Researcher: The target is a LuxR family transcriptional regulator from Pseudomonadota: MKSDSAIFSFIENFPTSASLKTADTGKYIANNIHNSIQFGIKNPKDLEGLTIQDVKFNQKDWGIRYAQLIQDLDRSARENKSHVMGRHQFLDDCGEAQVEEMIKFPILGSRGNILGIVTYRNDITRTLPPIEIYRLNRGFYGASESINRVLIYFGIEKYFFAPLTDAQIQFFC

The starting nanobody is: QLQLVESGGGLVQAGGSMRLSCAASRNTIDLRMGWHRQAPGKQRELVAKIKYERTNYADSVKGRFTISRDNTKNTVYLQMNSLKVEDTAVYYCAAKGNFSGLVYWGQGTQVTVSS

Structure prediction before any mutation:
């Protein structure tokens, strides 16, 4: 695909993380600034030709599992020639629990052949009611800590406890 | 490349107010944005942070400083009230994604509080 095609413009201008990959090897053809920032890549073009396995995640063990999830969803989109959606929960680098929704869909040519796979990602944590934020935190923390983190998430901790330390050990957190 | 440009610093008398701005070259809604400060001879420290609508503050500035954002302008603000001489520092805008330790920094803006 030429770099000035409609799909390249869509990827570049999408308001959240978006990318385009080869269907067979999962090599990045394009990604936007949002995707590159999330992966710690200063220039979006530096990701071109790499795969998700080349991304250096701050949490290495999680990064390995995330890369496998990505490859499984890529395979599903390719094999079914249809969109797939995946969700996954994670701690960001500041220890805050989040839910990301990932959507992948194949770009089909006129012969029904796959030209590539588009991916975009959305943080859907903000759509969750308080009980679901509690459940999200329980995937990573004990019950007492999860309650405290829900209170901080909604900005009401000062009415119940002494203030909590955000991630305790992280400089920017 | 993400670029962050701070503005609004300068000289202010103790007890006064000042608003800092951080203009981003891209939408930052899904990033952790923050203000840090560094006084001469001291370590850079977090002042305030925001992700979406969630905010947190250093104890030394709670009740005096407010971080906010305007997503239509890709701008993050730090409203500083009841300024003290010890608030004198270079203030830096910072941005960080979810999966990497890389922090994107602005060049900083000087805030000087005189007694």
């Amino acid at each position: 695909m030429k770099s000035d095609s409609a799909i390249f413009s869509f990827i570049e201008n999408f308001p959240t993380s978006a990318s385009l990959k080869t269907a067979d090897t999962g090599k990045y053809i394009a990604n936007n600034i949002h995707n590159s920032i999330q992966f710690g890549i200063k220039n979006p073009k530096d990701l071109e030709g790499l795969t998700i396995q080349d991304v250096k995640f701050n949490q290495k063990d999680w990064g390995i599992r995330y890369a496998q999830l990505i490859q499984d969803l890529d395979r599903s989109a390719r094999e079914n020639k249809s969109h797939v959606m995946g969700r996954h929960q994670f701690l960001d680098d500041c220890g805050e629990a989040q839910v990301e929704e990932m959507i992948k869909f194949p770009i089909l040519g006129s012969r029904g052949n796959i030209l590539g796979i588009v991916t975009y990602r959305n943080d859907i944590t903000r759509t969750l009611p308080p009980i679901e934020i509690y459940r999200l935190n329980r995937g990573f923390y004990g019950a007492s800590e999860s309650i405290n983190r829900v209170l901080i998430y909604f900005g009401i901790e000062k009415y119940f406890f002494a203030p909590l330390t955000d991630a305790q050990i992280q400089f920017f957190c | 490349q993400l670029q962050l440009v701070e503005s609004g610093g300068g000289l202010v008398q103790a007890g006064g107010s000042m608003r800092l701005s951080c203009a981003a070259s891209r939408n930052t809604i899904d990033l952790r944005m923050g203000w840090h400060r560094q006084a001469p001879g001291k370590q850079r420290e977090l002042v305030a942070k925001i992700k979406y609508e969630r905010t947190n503050y250093a104890d030394s500035v709670k009740g005096r400083f407010t971080i906010s954002r305007d997503n239509t302008k890709n701008t993050v603000y730090l409203q500083m009230n009841s300024l003290k001489v010890e608030d004198t520092a270079v203030y830096y805008c910072a941005a960080k994604g979810n999966f990497s330790g890389l922090v994107y920094w602005g060049q900083g803006t000087q805030v000087t509080v005189s007694s």

Modeller: All structures and outcomes here are computed predictions, with nothing measured in a lab.

Researcher: Numbering each chain sequentially, what does K49M in CDR2 do? The lysine only grazes target F172 and C173.

Modeller: It is predicted to strengthen binding, and becomes the working design. M49 rests against target F172, and binder K96 gains a hydrogen bond to target C173's backbone. An uncharged, greasy chain probably suits this aromatic patch better.

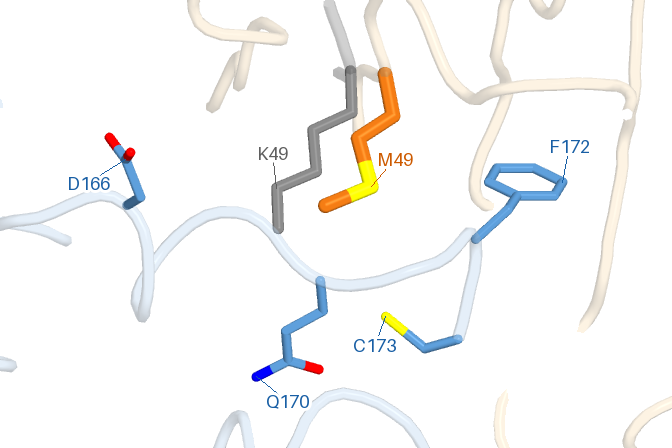
K49M near target D166, Q170, F172 and C173, with the old side chain gray, the new orange and target residues blue. Each close-up shows one of several predicted models, with close polar atoms joined by dashes; the text counts only contacts that most of the models share.

Researcher: And K51H? This CDR2 lysine forms a salt bridge with target D92.

Modeller: Predicted affinity decreases sharply, so K51 stays. Histidine hydrogen-bonds to target E96 instead. Being shorter and mostly neutral, it may suit this acidic neighborhood less well.

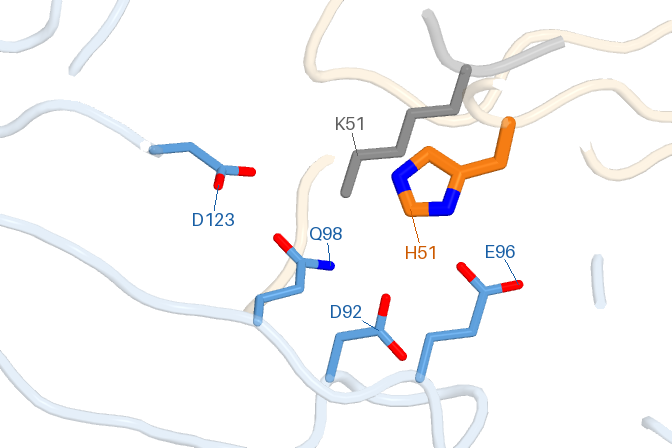
K51H with target D92, E96, Q98 and D123.

Researcher: In CDR3, K96 pairs with target D93 and contacts F172 and C173. What about K96R?

Modeller: Predicted binding is essentially unchanged, and lysine stays. Arginine only skims target C94 and C173, while binder M49 gains contacts that may compensate.

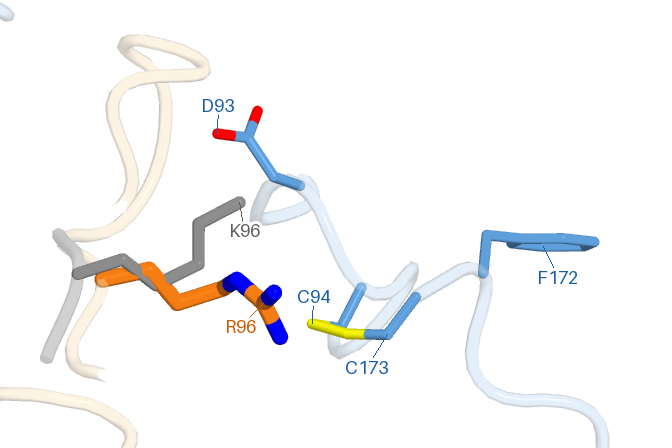
K96R with target D93, C94, F172 and C173.

Researcher: How does N98I+Y104D fare in CDR3? N98 contacts target Q38, F90, D92 and D93; Y104 touches target I37 and K42 and hydrogen-bonds to I41's backbone.

Modeller: The variant is disfavored by the calculation and dropped. I98 keeps similar contacts, while D104 forms a salt bridge with target K42 but leaves I37 and I41. Losing the ring may be the cost, though neither edit is isolated.

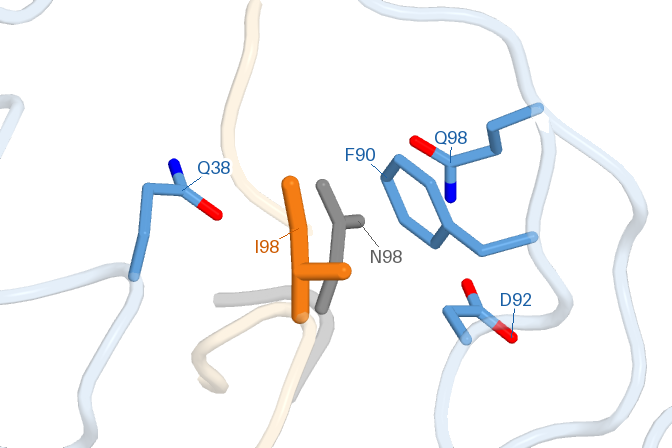
N98I with target Q38, F90, D92 and Q98.

Researcher: What about A95I, where the CDR3 alanine brushes target F172?

Modeller: Predicted affinity stays about level, and A95 remains. The nanobody shifts, and isoleucine only grazes target I37. Contacts gained and lost elsewhere may cancel.

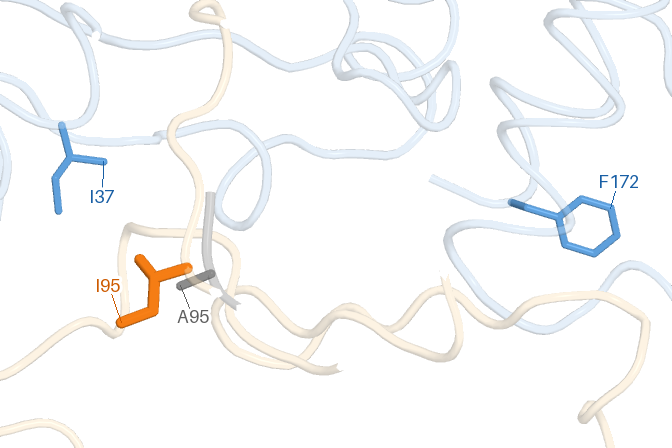
A95I with target I37 and F172.

Researcher: Nearby, binder G97 lightly touches target I37 and Q38. What does G97N do?

Modeller: It is predicted to impair binding, so glycine stays. Asparagine lies against target I37, but binder L2 loses that contact and binder R32 loses its salt bridge to target D92. A side chain here may displace neighbors.

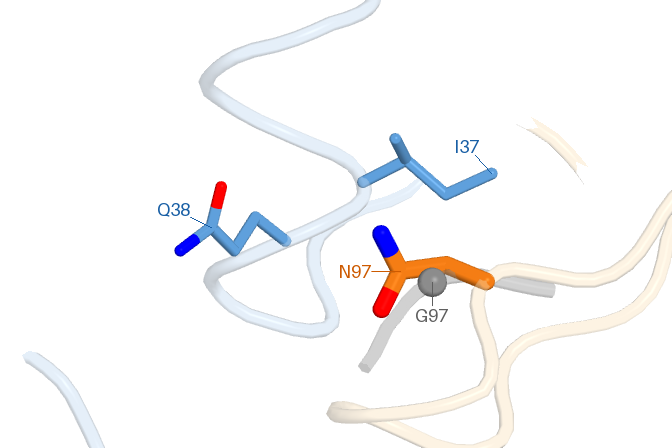
G97N with target I37 and Q38.

Researcher: And I29E+S100G? I29 in CDR1 scarcely reaches target R126, while S100 in CDR3 hydrogen-bonds through its backbone to target D93.

Modeller: Predicted affinity increases, and both edits join the working design. Each position keeps its contact, while binder R32, M49 and N56 gain contacts with target F171. Glycine might ease the loop's turn, or glutamate might complement target R126, but the contacts don't settle which matters.

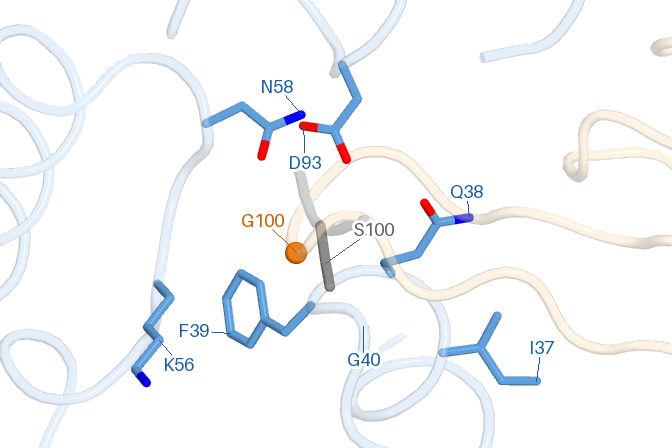
S100G with target I37, Q38, G40 and D93.

Researcher: What of N98H alone? The asparagine now hydrogen-bonds to target Q38, D93 and Q98, and sits against F90 and D92.

Modeller: The calculation has no real preference, so N98 remains. Histidine keeps the same hydrogen-bond partners and still meets target F90, which probably makes it an adequate substitute.

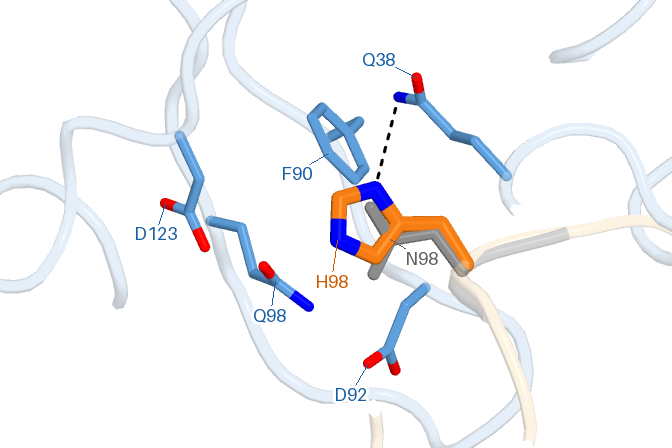
N98H with target Q38, F90, D92 and Q98.

Researcher: How about D30L+K96Y? D30 in CDR1 hydrogen-bonds to target Q38; K96 contacts target D93, F172 and C173.

Modeller: This pair is predicted to weaken binding and is discarded. L30 touches target T16 instead, and Y96 just brushes target I37. Losing the hydrogen bond, the D93 salt bridge or the lysine's packing could each contribute.

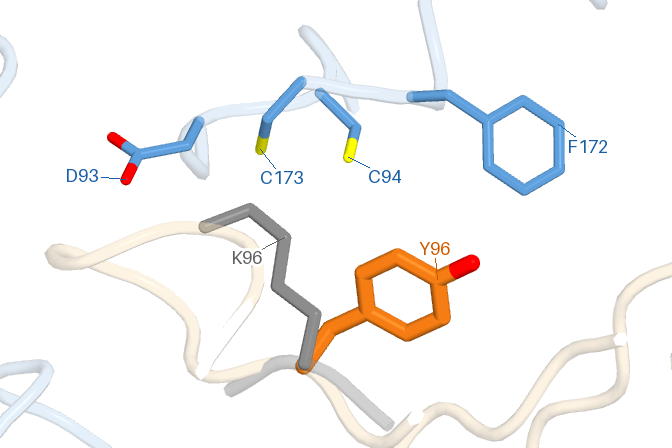
K96Y with target D93, C94, F172 and C173.

Researcher: And M49K+L102K? M49 lies against target F171 and F172, and L102 in CDR3 against target G40 and K42.

Modeller: The calculation strongly disfavors it, so neither is kept. K49 holds only target F171, and K102 finds no lasting partner. Undoing the methionine edit probably hurts, and target K42 may also repel the lysine at 102.

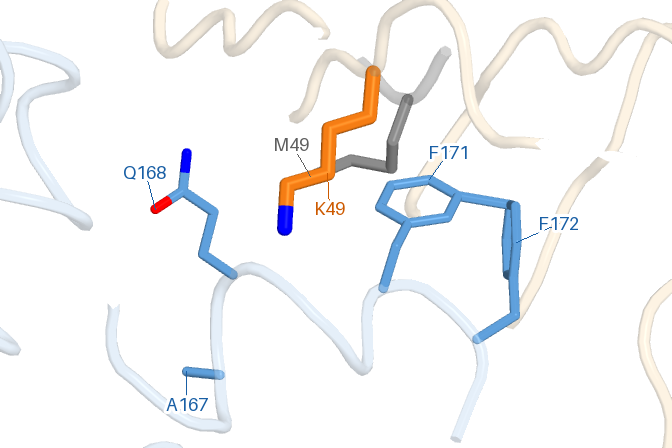
M49K with target A167, Q168, F171 and F172.

Researcher: What happens with G34E+N56S? G34 in CDR1 grazes target F172, and N56 in CDR2 rests on target F171.

Modeller: Predicted affinity decreases steeply, and the working design stands. The variant cannot be placed reliably on the target, so its contacts are unknown. Glutamate might crowd the aromatic patch with a charge, but that is conjecture, and N56S may contribute.

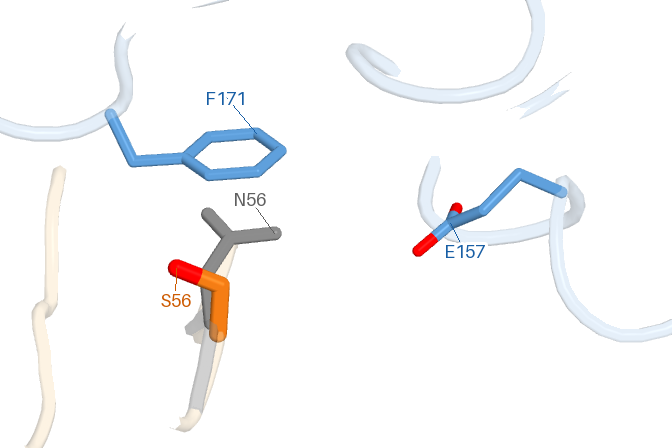
N56S laid onto the earlier design's pose, with target E157 and F171.

Researcher: R26 in CDR1 touches target I33, H34 and I37, hydrogen-bonding to H34. What does R26V do?

Modeller: It is predicted to improve binding and is carried forward. Valine touches only target I33, so the contacts alone don't explain the gain. Perhaps a compact, nonpolar side chain suits this helix surface and sacrifices less mobility than arginine.

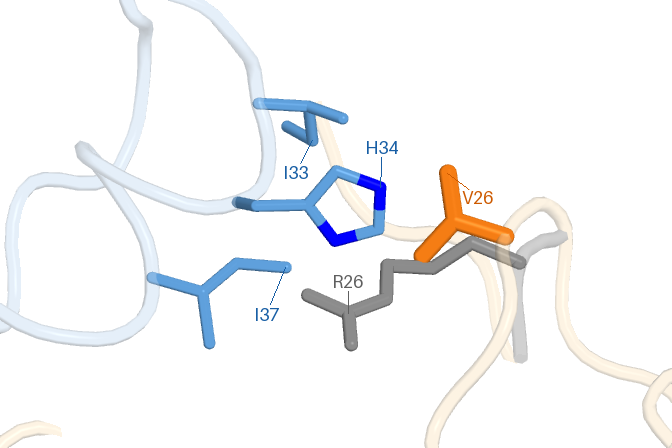
R26V with target I33, H34 and I37.

Researcher: And G97S+Y104M? G97 skims target I37 and Q38; Y104 contacts target I37 and the backbone of I41.

Modeller: The variant is predicted to weaken binding and is set aside. The nanobody shifts, with S97 against target Q38 and M104 hardly reaching target K42. Both positions also changed in earlier disfavored variants, so either the lost glycine or the lost ring could be responsible.

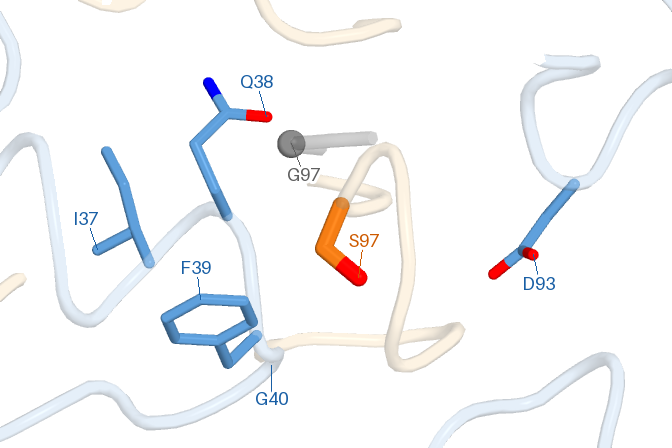
G97S with target I37, Q38, F39, G40 and D93.

Researcher: What about R32W+G34V in CDR1? R32 forms salt bridges with target D92 and E96 and contacts C94, F171 and F172; G34 brushes target F172.

Modeller: Predicted affinity decreases, and both edits are dropped. Tryptophan hydrogen-bonds to target D92 and touches C94, while valine makes no consistent contact. The acidic pair probably prefers a positive partner, though valine's added bulk could also matter.

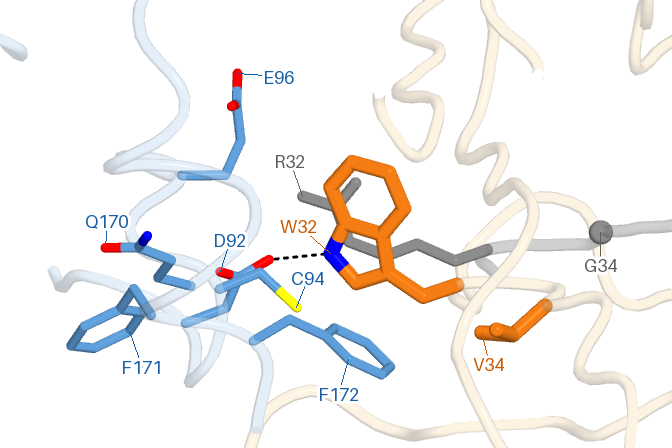
R32W+G34V with target D92, C94, E96, F171 and F172.

Researcher: And V103I, where the CDR3 valine sits against target F172?

Modeller: Predicted binding hardly moves, so valine stays. Isoleucine meets the same ring, and its extra carbon apparently adds little.

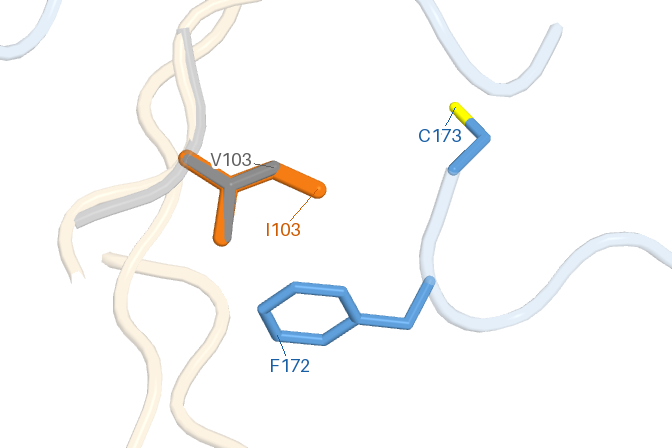
V103I with target F172 and C173.

Researcher: Which design comes out best overall?

Modeller: The one carrying R26V+I29E+K49M+S100G, predicted to bind far better than the start, with a confidently modelled interface: QLQLVESGGGLVQAGGSMRLSCAASVNTEDLRMGWHRQAPGKQRELVAMIKYERTNYADSVKGRFTISRDNTKNTVYLQMNSLKVEDTAVYYCAAKGNFGGLVYWGQGTQVTVSS

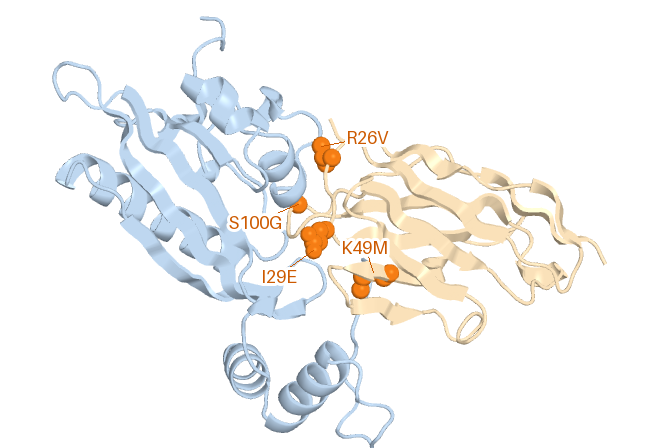
The final complex, with the target pale blue, the binder pale orange and side chains that differ from the start as orange spheres.

Researcher: What does this target want from a binder?

Modeller: The predictions favor nonpolar contact with target F171 and F172, through binder M49 and valine or isoleucine at 103. Around target D92, D93 and E96 they favor positive side chains: arginine at binder position 32, lysine at 51, and either at 96. Along target I33 to K42, the favored design presents V26, L102 and Y104.

In CDR3, they favor glycine at 97 and accept asparagine or histidine at 98. Binder F99, never edited, nestles among target F39, F57, W62 and F90. Binder E29 and G100 are supported only as a pair.

The predictions argue against lysine at 49, histidine at 51 and a side chain at 97. On the weaker evidence of paired edits, they also discourage enlarging binder G34, placing lysine at 102, or giving up binder D30, R32 or Y104.